# Side-chain swaps in a minibinder against a PRELI/MSF1 domain protein

The target was a PRELI/MSF1 domain-containing protein from Asteroidea.

Target sequence: MFEVIINHVYKFPFDLVVRTHFTKYPTNKEQNVIGMKTVEERIDRESGVEYKRRVATCKNILPSIFRKIQLLNEDAVYLEEETWHDRRGKRLTVKSRSLTWNKYADAWEESEYSICSENTNWTKLKQTGGLHIKGFGVFGGMIEMFLQGFANKGGLKAIRIMEELMTESISLRNFTRVGSSST

Starting binder sequence: MIARDTEQILQRYVSEDQGVPPGEVRFLDIYYDADTDEPLYRVRYGGVEHDISEEKIARYLARADR

Structure prediction before any mutation:
């Protein structure tokens, strides 16, 4: 079992960060996420908190030698994402888990976005994720160690993608606002 | 058994690629390489650790499955 903790401050407003989170995939900046589908939405009438459940379709990134095991040789893997968007409180909670192979592994991630106390135009992210392989003996430890390296890099890559998309969004808006004919 | 199959595949690959007897090749681990964004396969032969790229192993497996 391993856990990863990421703390980051996006120097972008909360509403832009949240909008980017919901629109970032699919993107050519991350080819491992090939699809994203909203399967449930509702609004808590009393609190106004918006709940959304999405299913991501991802490429199977396991090493080729692990995929010689037929169980691990899936063409695609599926992740479930649940979000609670509190517009009034300026908080977004994200909980994700793996659907694929869930009898053999617990894979999860939780993220919270909130207003940064140092600058209310900035957004704070706290993200925790973990993985526990429930089988495969010593081979299970090999899979966990490989995925720990992948998860560490994946978290940093996702932050970079968010910042790139938000920077591009601001640049495009400025270009369009000064009368570009490309719109 | 799965680890044994992994070691046998790597032993065969290294033997074909480097001419080392398969029995002298030991499988150590598979790591995610942060610099190349791919798996690396770590083995020992000739008293030294060697890293083999995922591309080489994937290509070998595709060839062997024919």
């Amino acid at each position: 079992m391993f856990e990863v903790i990421i703390n980051h401050v996006y120097k972008f407003p909360f509403d832009l960060v949240v909008r980017t989170h919901f629109t970032k995939y699919p993107t050519n900046k991350e080819q491992n996420v090939i699809g994203m589908k909203t399967v449930e939405e509702r609004i808590d009438r009393e609190s106004g908190v918006e709940y959304k459940r999405r299913v991501a379709t991802c490429k199977n990134i396991l090493p080729s030698i692990f995929r010689k095991i037929q169980l691990l040789n899936e063409d695609a893997v599926y992740l479930e994402e649940e979000t609670w968007h509190d517009r009034r409180g300026k908080r977004l909670t994200v909980k994700s888990r793996s659907l694929t192979w869930n009898k053999y592994a617990d894979a999860w991630e939780e993220s919270e976005y909130s207003i940064c106390s140092e600058n209310t135009n900035w957004t704070k992210l706290k993200q925790t994720g973990g993985l526990h392989i429930k089988g495969f003996g010593v081979f299970g430890g090999m899979i966990e160690m490989f995925l720990q390296g992948f998860a560490n890099k994946g978290g940093l890559k996702a932050i970079r993608i968010m910042e790139e998309l938000m920077t591009e969004s601001i640049s495009l808006r400025n270009f369009t606002r000064v009368g570009s004919s490309s719109t | 058994m799965i680890a044994r199959d992994t070691e046998q595949i790597l032993q065969r690959y290294v033997s074909e690629d480097q001419g080392v007897p398969p029995g002298e090749v030991r499988f150590l681990d598979i790591y995610y390489d942060a610099d190349t964004d791919e798996p690396l396969y770590r083995v020992r032969y000739g008293g030294v650790e060697h890293d083999i790229s995922e591309e080489k192993i994937a290509r070998y497996l595709a060839r062997a499955d024919r």

All structures here were computer models, and the effects on binding were predicted from them rather than measured.

## Helix 1 and the strands

The first step combined T6I+Y32R+P39T. Binder Thr6, in helix 1, had rested on target Ile65. On the binder's strands, Tyr32 had lain against target Phe146, Phe150 and Lys153, and Pro39 against target Pro63 and Phe146. The combination was predicted to be deleterious, and no reliable bound pose emerged. Putting charged and polar groups against the target's phenylalanines was a plausible cause, but no single swap could be blamed.

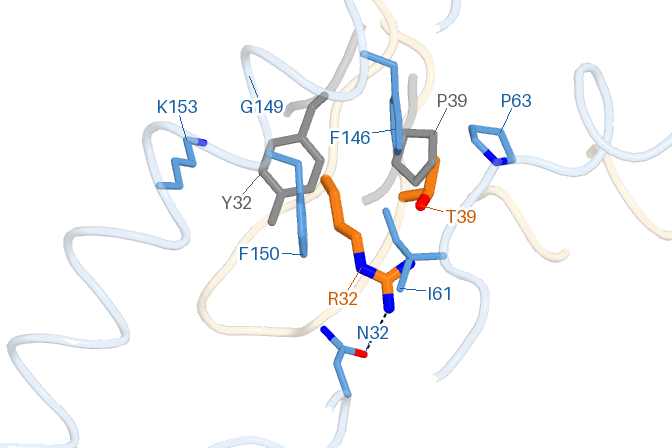
Y32R and P39T near target Pro63, Phe146, Phe150 and Lys153, with old side chains gray, new ones orange and target residues blue. Dashes in these pictures mark polar contacts in a single prediction; the description keeps to bonds found in a majority of the models.

The next step, L10K, replaced a helix 1 leucine that also leaned on target Ile65. This variant was predicted to bind more weakly than the starting design, which remained the incumbent. The binder could not be placed with confidence, but lysine probably made a poor partner for isoleucine, since burying a charge against hydrocarbon is costly.

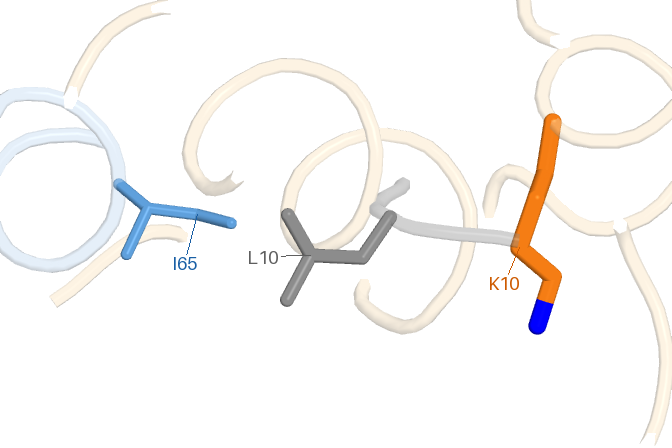
L10K beside target Ile65, with the variant laid onto the earlier design's pose.

D37N removed the charge from a strand 2 aspartate that only grazed target Lys157. The swap was predicted to be beneficial, and the variant became the incumbent. Binder Asn37 formed a hydrogen bond to that lysine, and farther away binder Ile2 gained contact with target Met142. An amide can both donate and accept hydrogen bonds and sheds water more easily than a carboxylate, which may have suited this polar rim.

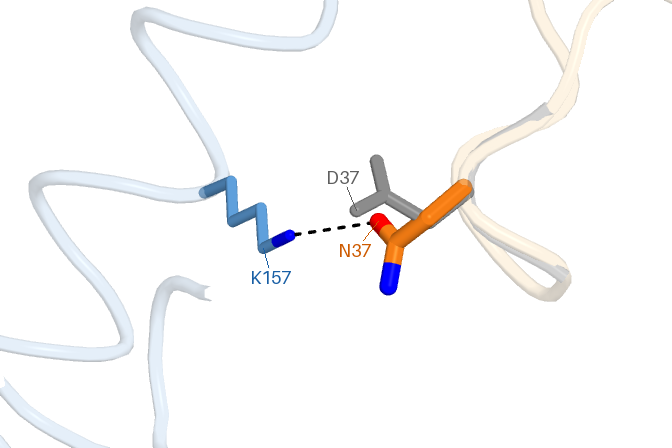
D37N beside target Lys157, with the old binder laid onto the new pose.

## Helix 2 and the N-terminus

In binder helix 2, Glu54 sat against target Pro63 and Ser64, hydrogen bonding to both the backbone and the side chain of the serine. Its swap to valine, E54V, was predicted to be strongly deleterious. No trustworthy pose was available to inspect, but a valine side chain can make neither bond, so the binder had probably lost a polar anchor.

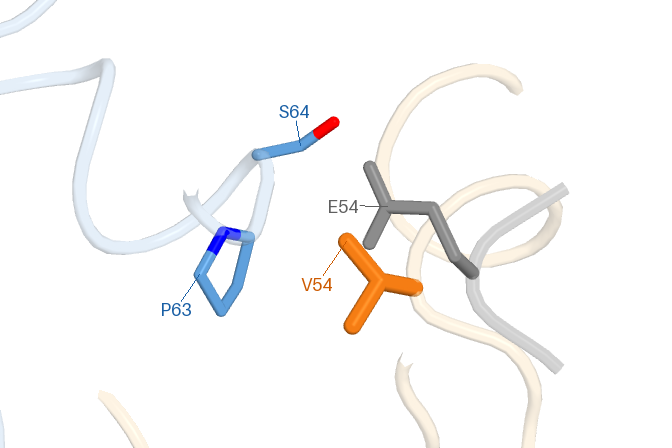
E54V near target Pro63 and Ser64, with the variant laid onto the earlier design's pose.

I2T altered the binder's N-terminal loop, where the incumbent's Ile2 touched target Phe66, Ile69, Met142 and Ile143. The predicted effect was neutral, and the swap was not kept. The threonine merely brushed target Phe139 and Met142, while binder Met1 settled onto target Ile65. A mobile terminus may simply have traded one hydrophobic contact for another.

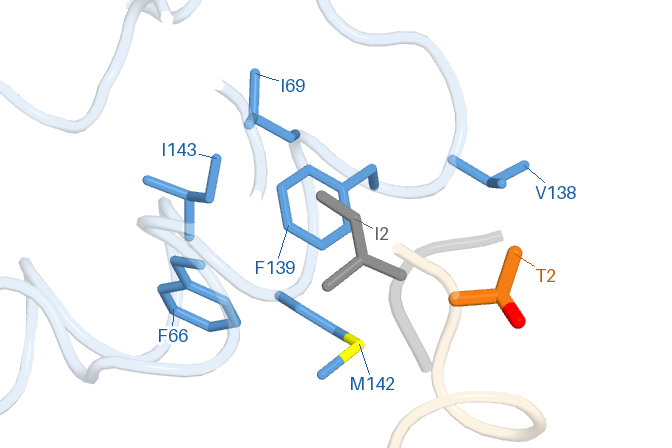
I2T among target Phe66, Ile69, Phe139, Met142 and Ile143.

One residue along, A3L enlarged a helix 1 alanine that scarcely reached target Met142. This too was predicted to be neutral, and alanine stayed. The leucine made proper contact with the methionine, but binder Ile2 lost its own, so gain and loss may have cancelled.

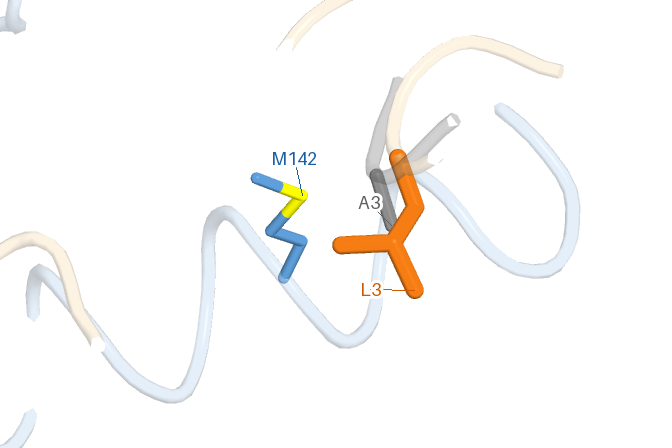
A3L beside target Met142.

With I2M, a flexible, unbranched side chain replaced the isoleucine lying among target Phe66, Ile69, Met142 and Ile143. Predicted binding was essentially unchanged, and the incumbent stood. Methionine kept these partners apart from Ile69, and apparently served as an equivalent piece of nonpolar surface.

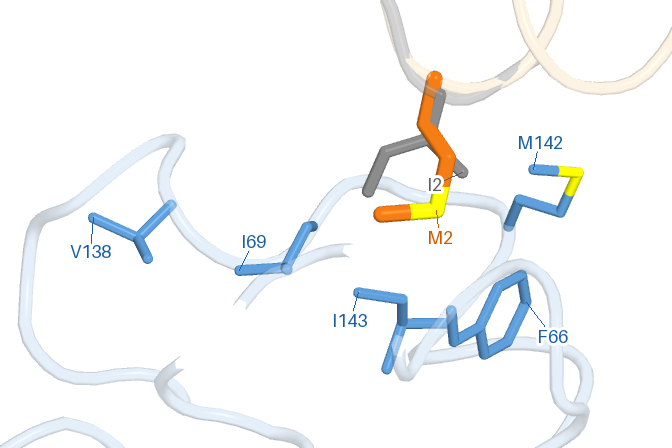
I2M among target Phe66, Ile69, Met142 and Ile143.

E54D shortened by one methylene the helix 2 glutamate that rested on target Pro63 and hydrogen bonded to target Ser64. The variant was predicted to bind much more tightly and became the incumbent, now carrying D37N+E54D. Aspartate retained the same packing and both bonds to the serine. Nearby, binder Tyr41 regained a hydrogen bond to the backbone of target Ile65 that it had made in the starting design, while binder Ala34 lost its packing against target Lys153.

The contacts alone did not explain so large an effect. The shorter side chain may have delivered its carboxylate with less flexibility to lose, or let the neighboring surfaces seat better. Together with E54V, this suggested that both hydrogen bonding and reach mattered here.

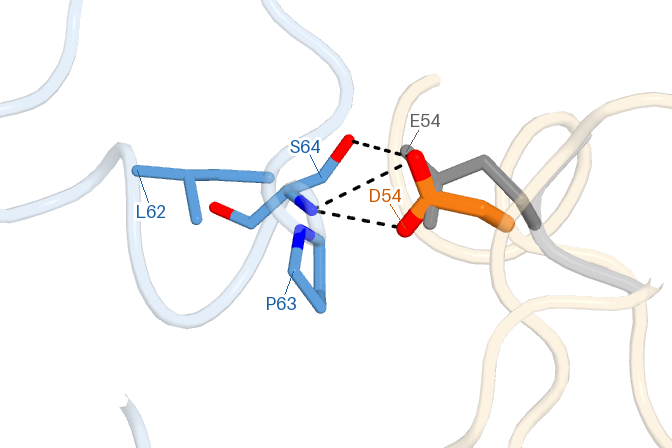
E54D beside target Leu62, Pro63 and Ser64.

In the new incumbent, binder Ile2 lay against target Phe139 and Met142, and I2V trimmed it by one carbon. The step was predicted to be neutral and was not carried forward. Valine touched target Val138 instead, another sign that this end of the binder could change partners at little cost.

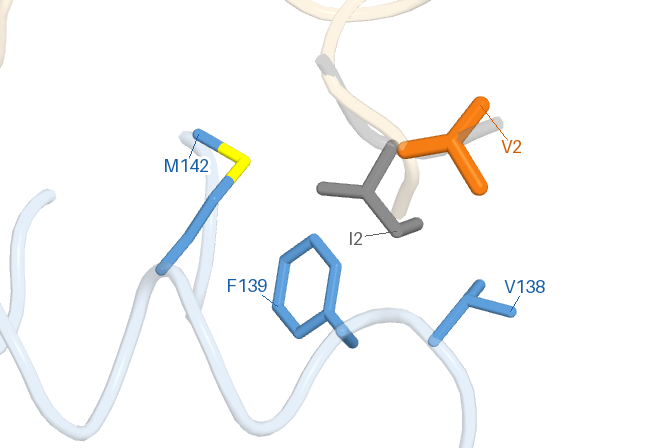
I2V near target Val138, Phe139 and Met142.

A58L added bulk one helical turn beyond binder Asp54, at an alanine in glancing contact with target Ser64. The prediction was for weaker binding, even though the leucine now packed against the serine. The contacts offered no clear cause, although a larger residue might have crowded the hydrogen bonds around that serine.

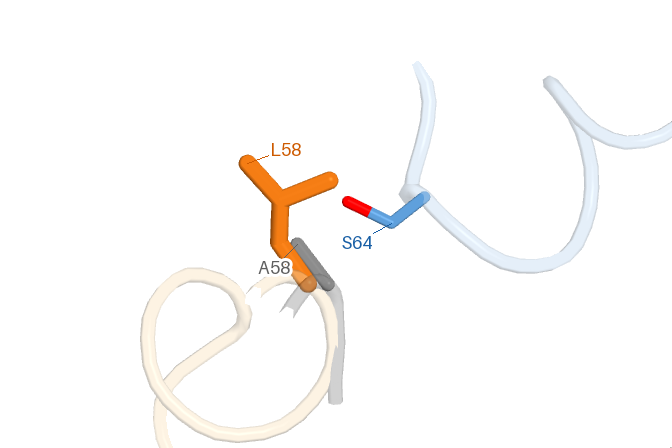
A58L beside target Ser64.

## The strands and the far end of helix 2

P39T was then made alone, at the strand 2 proline that bridged target Pro63 and Phe146. It was predicted to be deleterious. Threonine kept both partners and added a hydrogen bond to the backbone of target Ile61. The backbone of binder Ala34 also bonded to target Lys157, and binder Asp35 formed a salt bridge with target Arg160. These gains did not account for the outcome; perhaps proline's rigidity and nonpolar ring were worth more than the extra polar contacts.

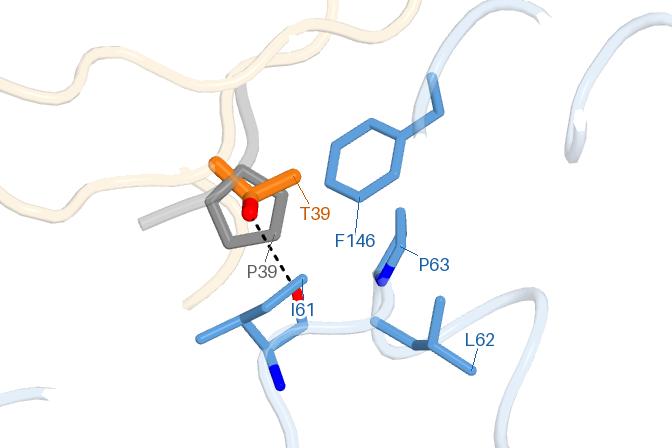
P39T near target Ile61, Pro63 and Phe146.

Y32G+N37D+D65N touched both strands and helix 2. In the incumbent, binder Tyr32 covered target Ile61, Phe146 and Phe150, hydrogen bonded to target Asn32, and bonded through its backbone to target Lys153. Binder Asn37 now only skimmed target Gln31, Asn32 and Lys157, and binder Asp65 held a salt bridge with target Lys68.

The variant was predicted to bind far more weakly and had no dependable pose. Stripping the ring from a hydrophobic patch was an obvious suspect, but the step also reversed a favorable swap and removed the charge needed for the salt bridge, so the damage could not be apportioned.

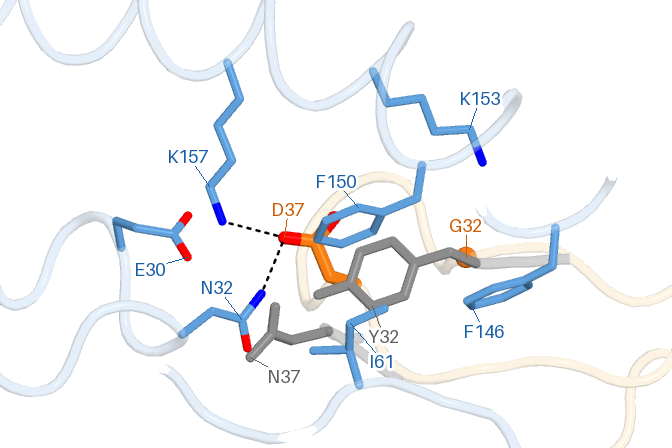
Y32G and N37D near target Asn32, Ile61, Phe146, Phe150 and Lys157.

L61E put an acid in place of the helix 2 leucine that nestled against target Ser64, Ile65 and Lys68. It was predicted to be strongly deleterious. The glutamate formed a salt bridge with the lysine but gave up the other two residues. Binder Ile9 also came off target Ile65, and binder Tyr41 lost its packing on target Pro63 and its bond to the backbone of target Ser64. New contacts from binder Ile30 to target Ile65 and from binder Ala34 to target Lys157 did not compensate. The leucine had probably helped hold a hydrophobic cluster together, which an ion pair could not do.

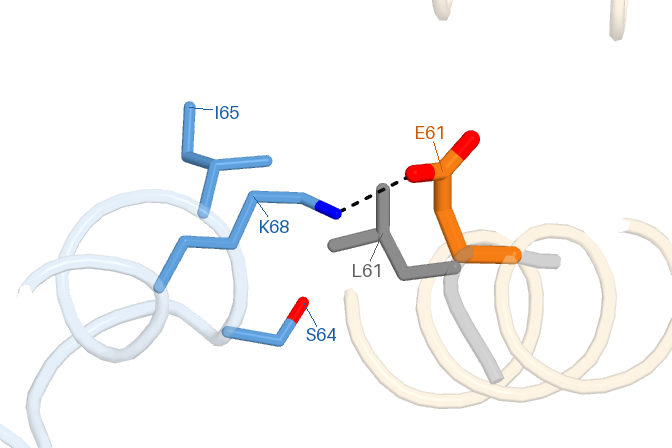
L61E beside target Ser64, Ile65 and Lys68.

Next came I2Y+Y32W+P39T. Binder Ile2 had touched target Phe139 and Met142, binder Tyr32 the patch around target Phe146 and Phe150, and binder Pro39 target Pro63 and Phe146. The set was predicted to be neutral, leaving the incumbent in place. The new tyrosine hardly met target Met142, the threonine kept proline's partners, and the tryptophan spread over target Phe146, Phe150, Lys153, Gly154 and Lys157. The polar contacts to target Lys157 and Arg160 seen with P39T reappeared, while binder Tyr41 left target Pro63. Since P39T alone had been unfavorable, one or both of its companions may have offset it.

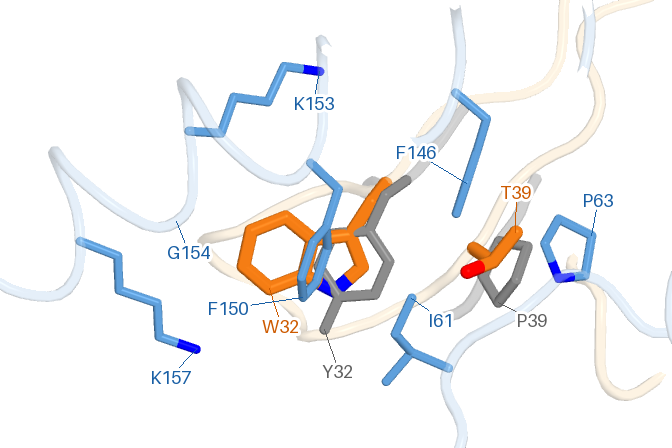
Y32W and P39T near target Pro63, Phe146, Phe150, Lys153 and Lys157.

Y32W by itself replaced the strand 1 tyrosine that lay on target Ile61, Phe146 and Phe150 and bonded to target Asn32 and Lys153. This variant was predicted to bind more tightly and took over as the incumbent. Tryptophan preserved the hydrophobic contacts and the backbone bond to the lysine, and packed against the asparagine instead of hydrogen bonding to it. The broader indole probably covered the patch more fully, which would also fit its having offset P39T in the previous step.

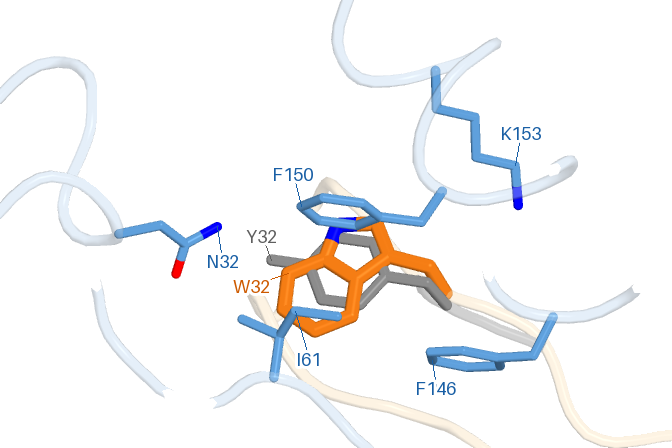
Y32W among target Asn32, Ile61, Phe146, Phe150 and Lys153.

## The helices around target Ile65

L61F placed an aromatic ring where binder Leu61 met target Ser64, Ile65 and Lys68. The swap was predicted to be neutral, so leucine stayed. Phenylalanine reached the same residues, although binder Ile57 lost contact with target Ile65. Set beside L61E, this suggested that the position needed hydrophobic character but gained nothing from extra size.

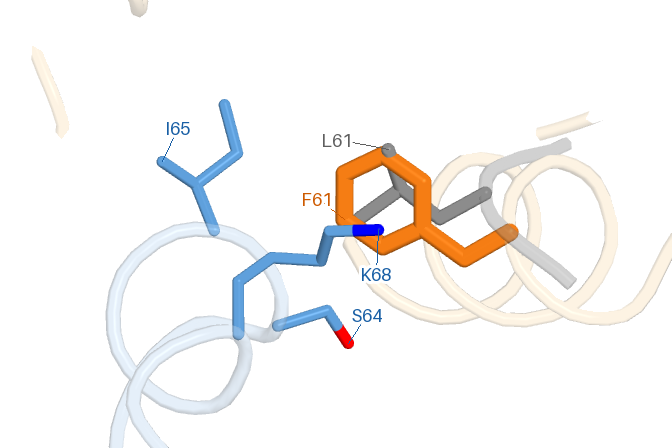
L61F beside target Ser64, Ile65 and Lys68.

I2T+T6I+H50Y changed binder Ile2, which lay on target Phe139 and Met142; binder Thr6, which lay on target Ile65; and binder His50, a strand 3 residue with no lasting target contact. The combination was predicted to be beneficial, and all three swaps were kept. Binder Ile6 spanned target Ile65 and Met142, and binder Met1 gained target Ile69. Binder Thr2 only grazed target Met142, and binder Tyr50 found no steady partner.

Replacing a hydroxyl with hydrocarbon between two nonpolar target residues made T6I the likeliest contributor, especially as I2T had been neutral in an earlier incumbent. However, T6I was never tried alone and had also been part of the unfavorable first step, and an indirect effect of H50Y could not be excluded.

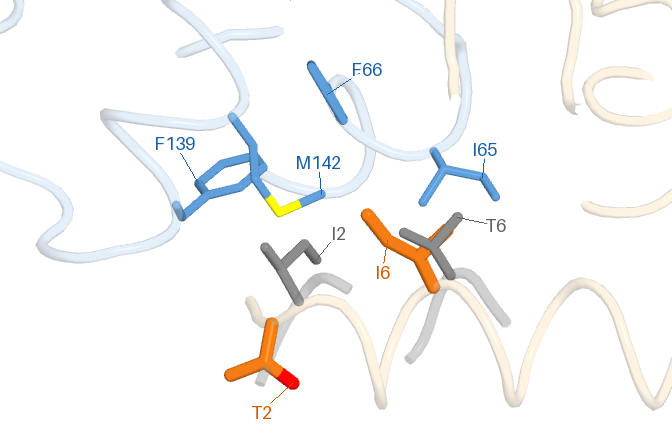
T6I and I2T near target Ile65, Phe66, Phe139 and Met142.

## The whole interface

The best design overall carried I2T+T6I+Y32W+D37N+H50Y+E54D. It was predicted to bind far more tightly than the start, with a confidently modelled interface.

Final binder sequence: MTARDIEQILQRYVSEDQGVPPGEVRFLDIYWDADTNEPLYRVRYGGVEYDISDEKIARYLARADR

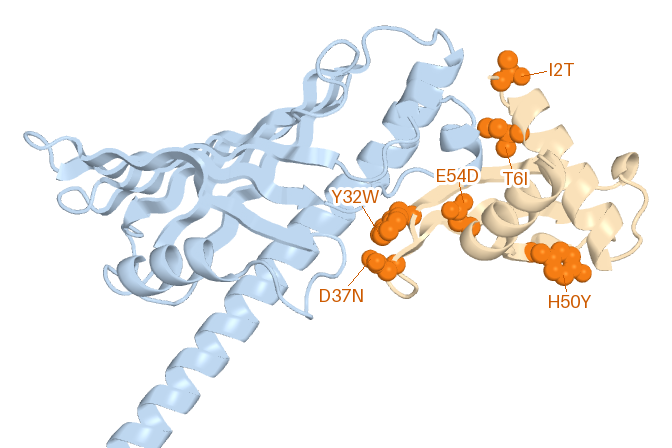
The final complex, with the target pale blue, the binder pale orange and the side chains that differ from the start as orange spheres.

The predictions favored hydrophobic cover for two neighboring parts of the target. Target Ile65 was surrounded by binder Met1, Ile6, Ile9, Leu10, Tyr41, Ile57 and Leu61, with phenylalanine an acceptable substitute for the last. The surface formed by target Ile61, Pro63, Phe66, Phe146 and Phe150 took binder Ile30, Trp32 and Pro39, while binder Phe27 rested on target Met142. Tryptophan was preferred to tyrosine at binder position 32, and proline to threonine at 39.

They also favored well-placed polar groups: above all a short carboxylate at binder position 54 for target Ser64, accompanied by binder Tyr41 bonding to the backbone of target Ser64 and Ile65. At binder position 37 a neutral amide was preferred to an acid, and in the final model it bonded to target Asn32. Binder positions 2 and 3 were indifferent to the single swaps tried.

The changes to avoid, by these predictions, were charged residues in place of binder Leu10 or Leu61, a nonpolar residue at 54, added bulk at 58 and probably loss of the aromatic ring at 32. A new salt bridge or hydrogen bond did not improve predicted binding when it came at the expense of binder Leu61 or Pro39.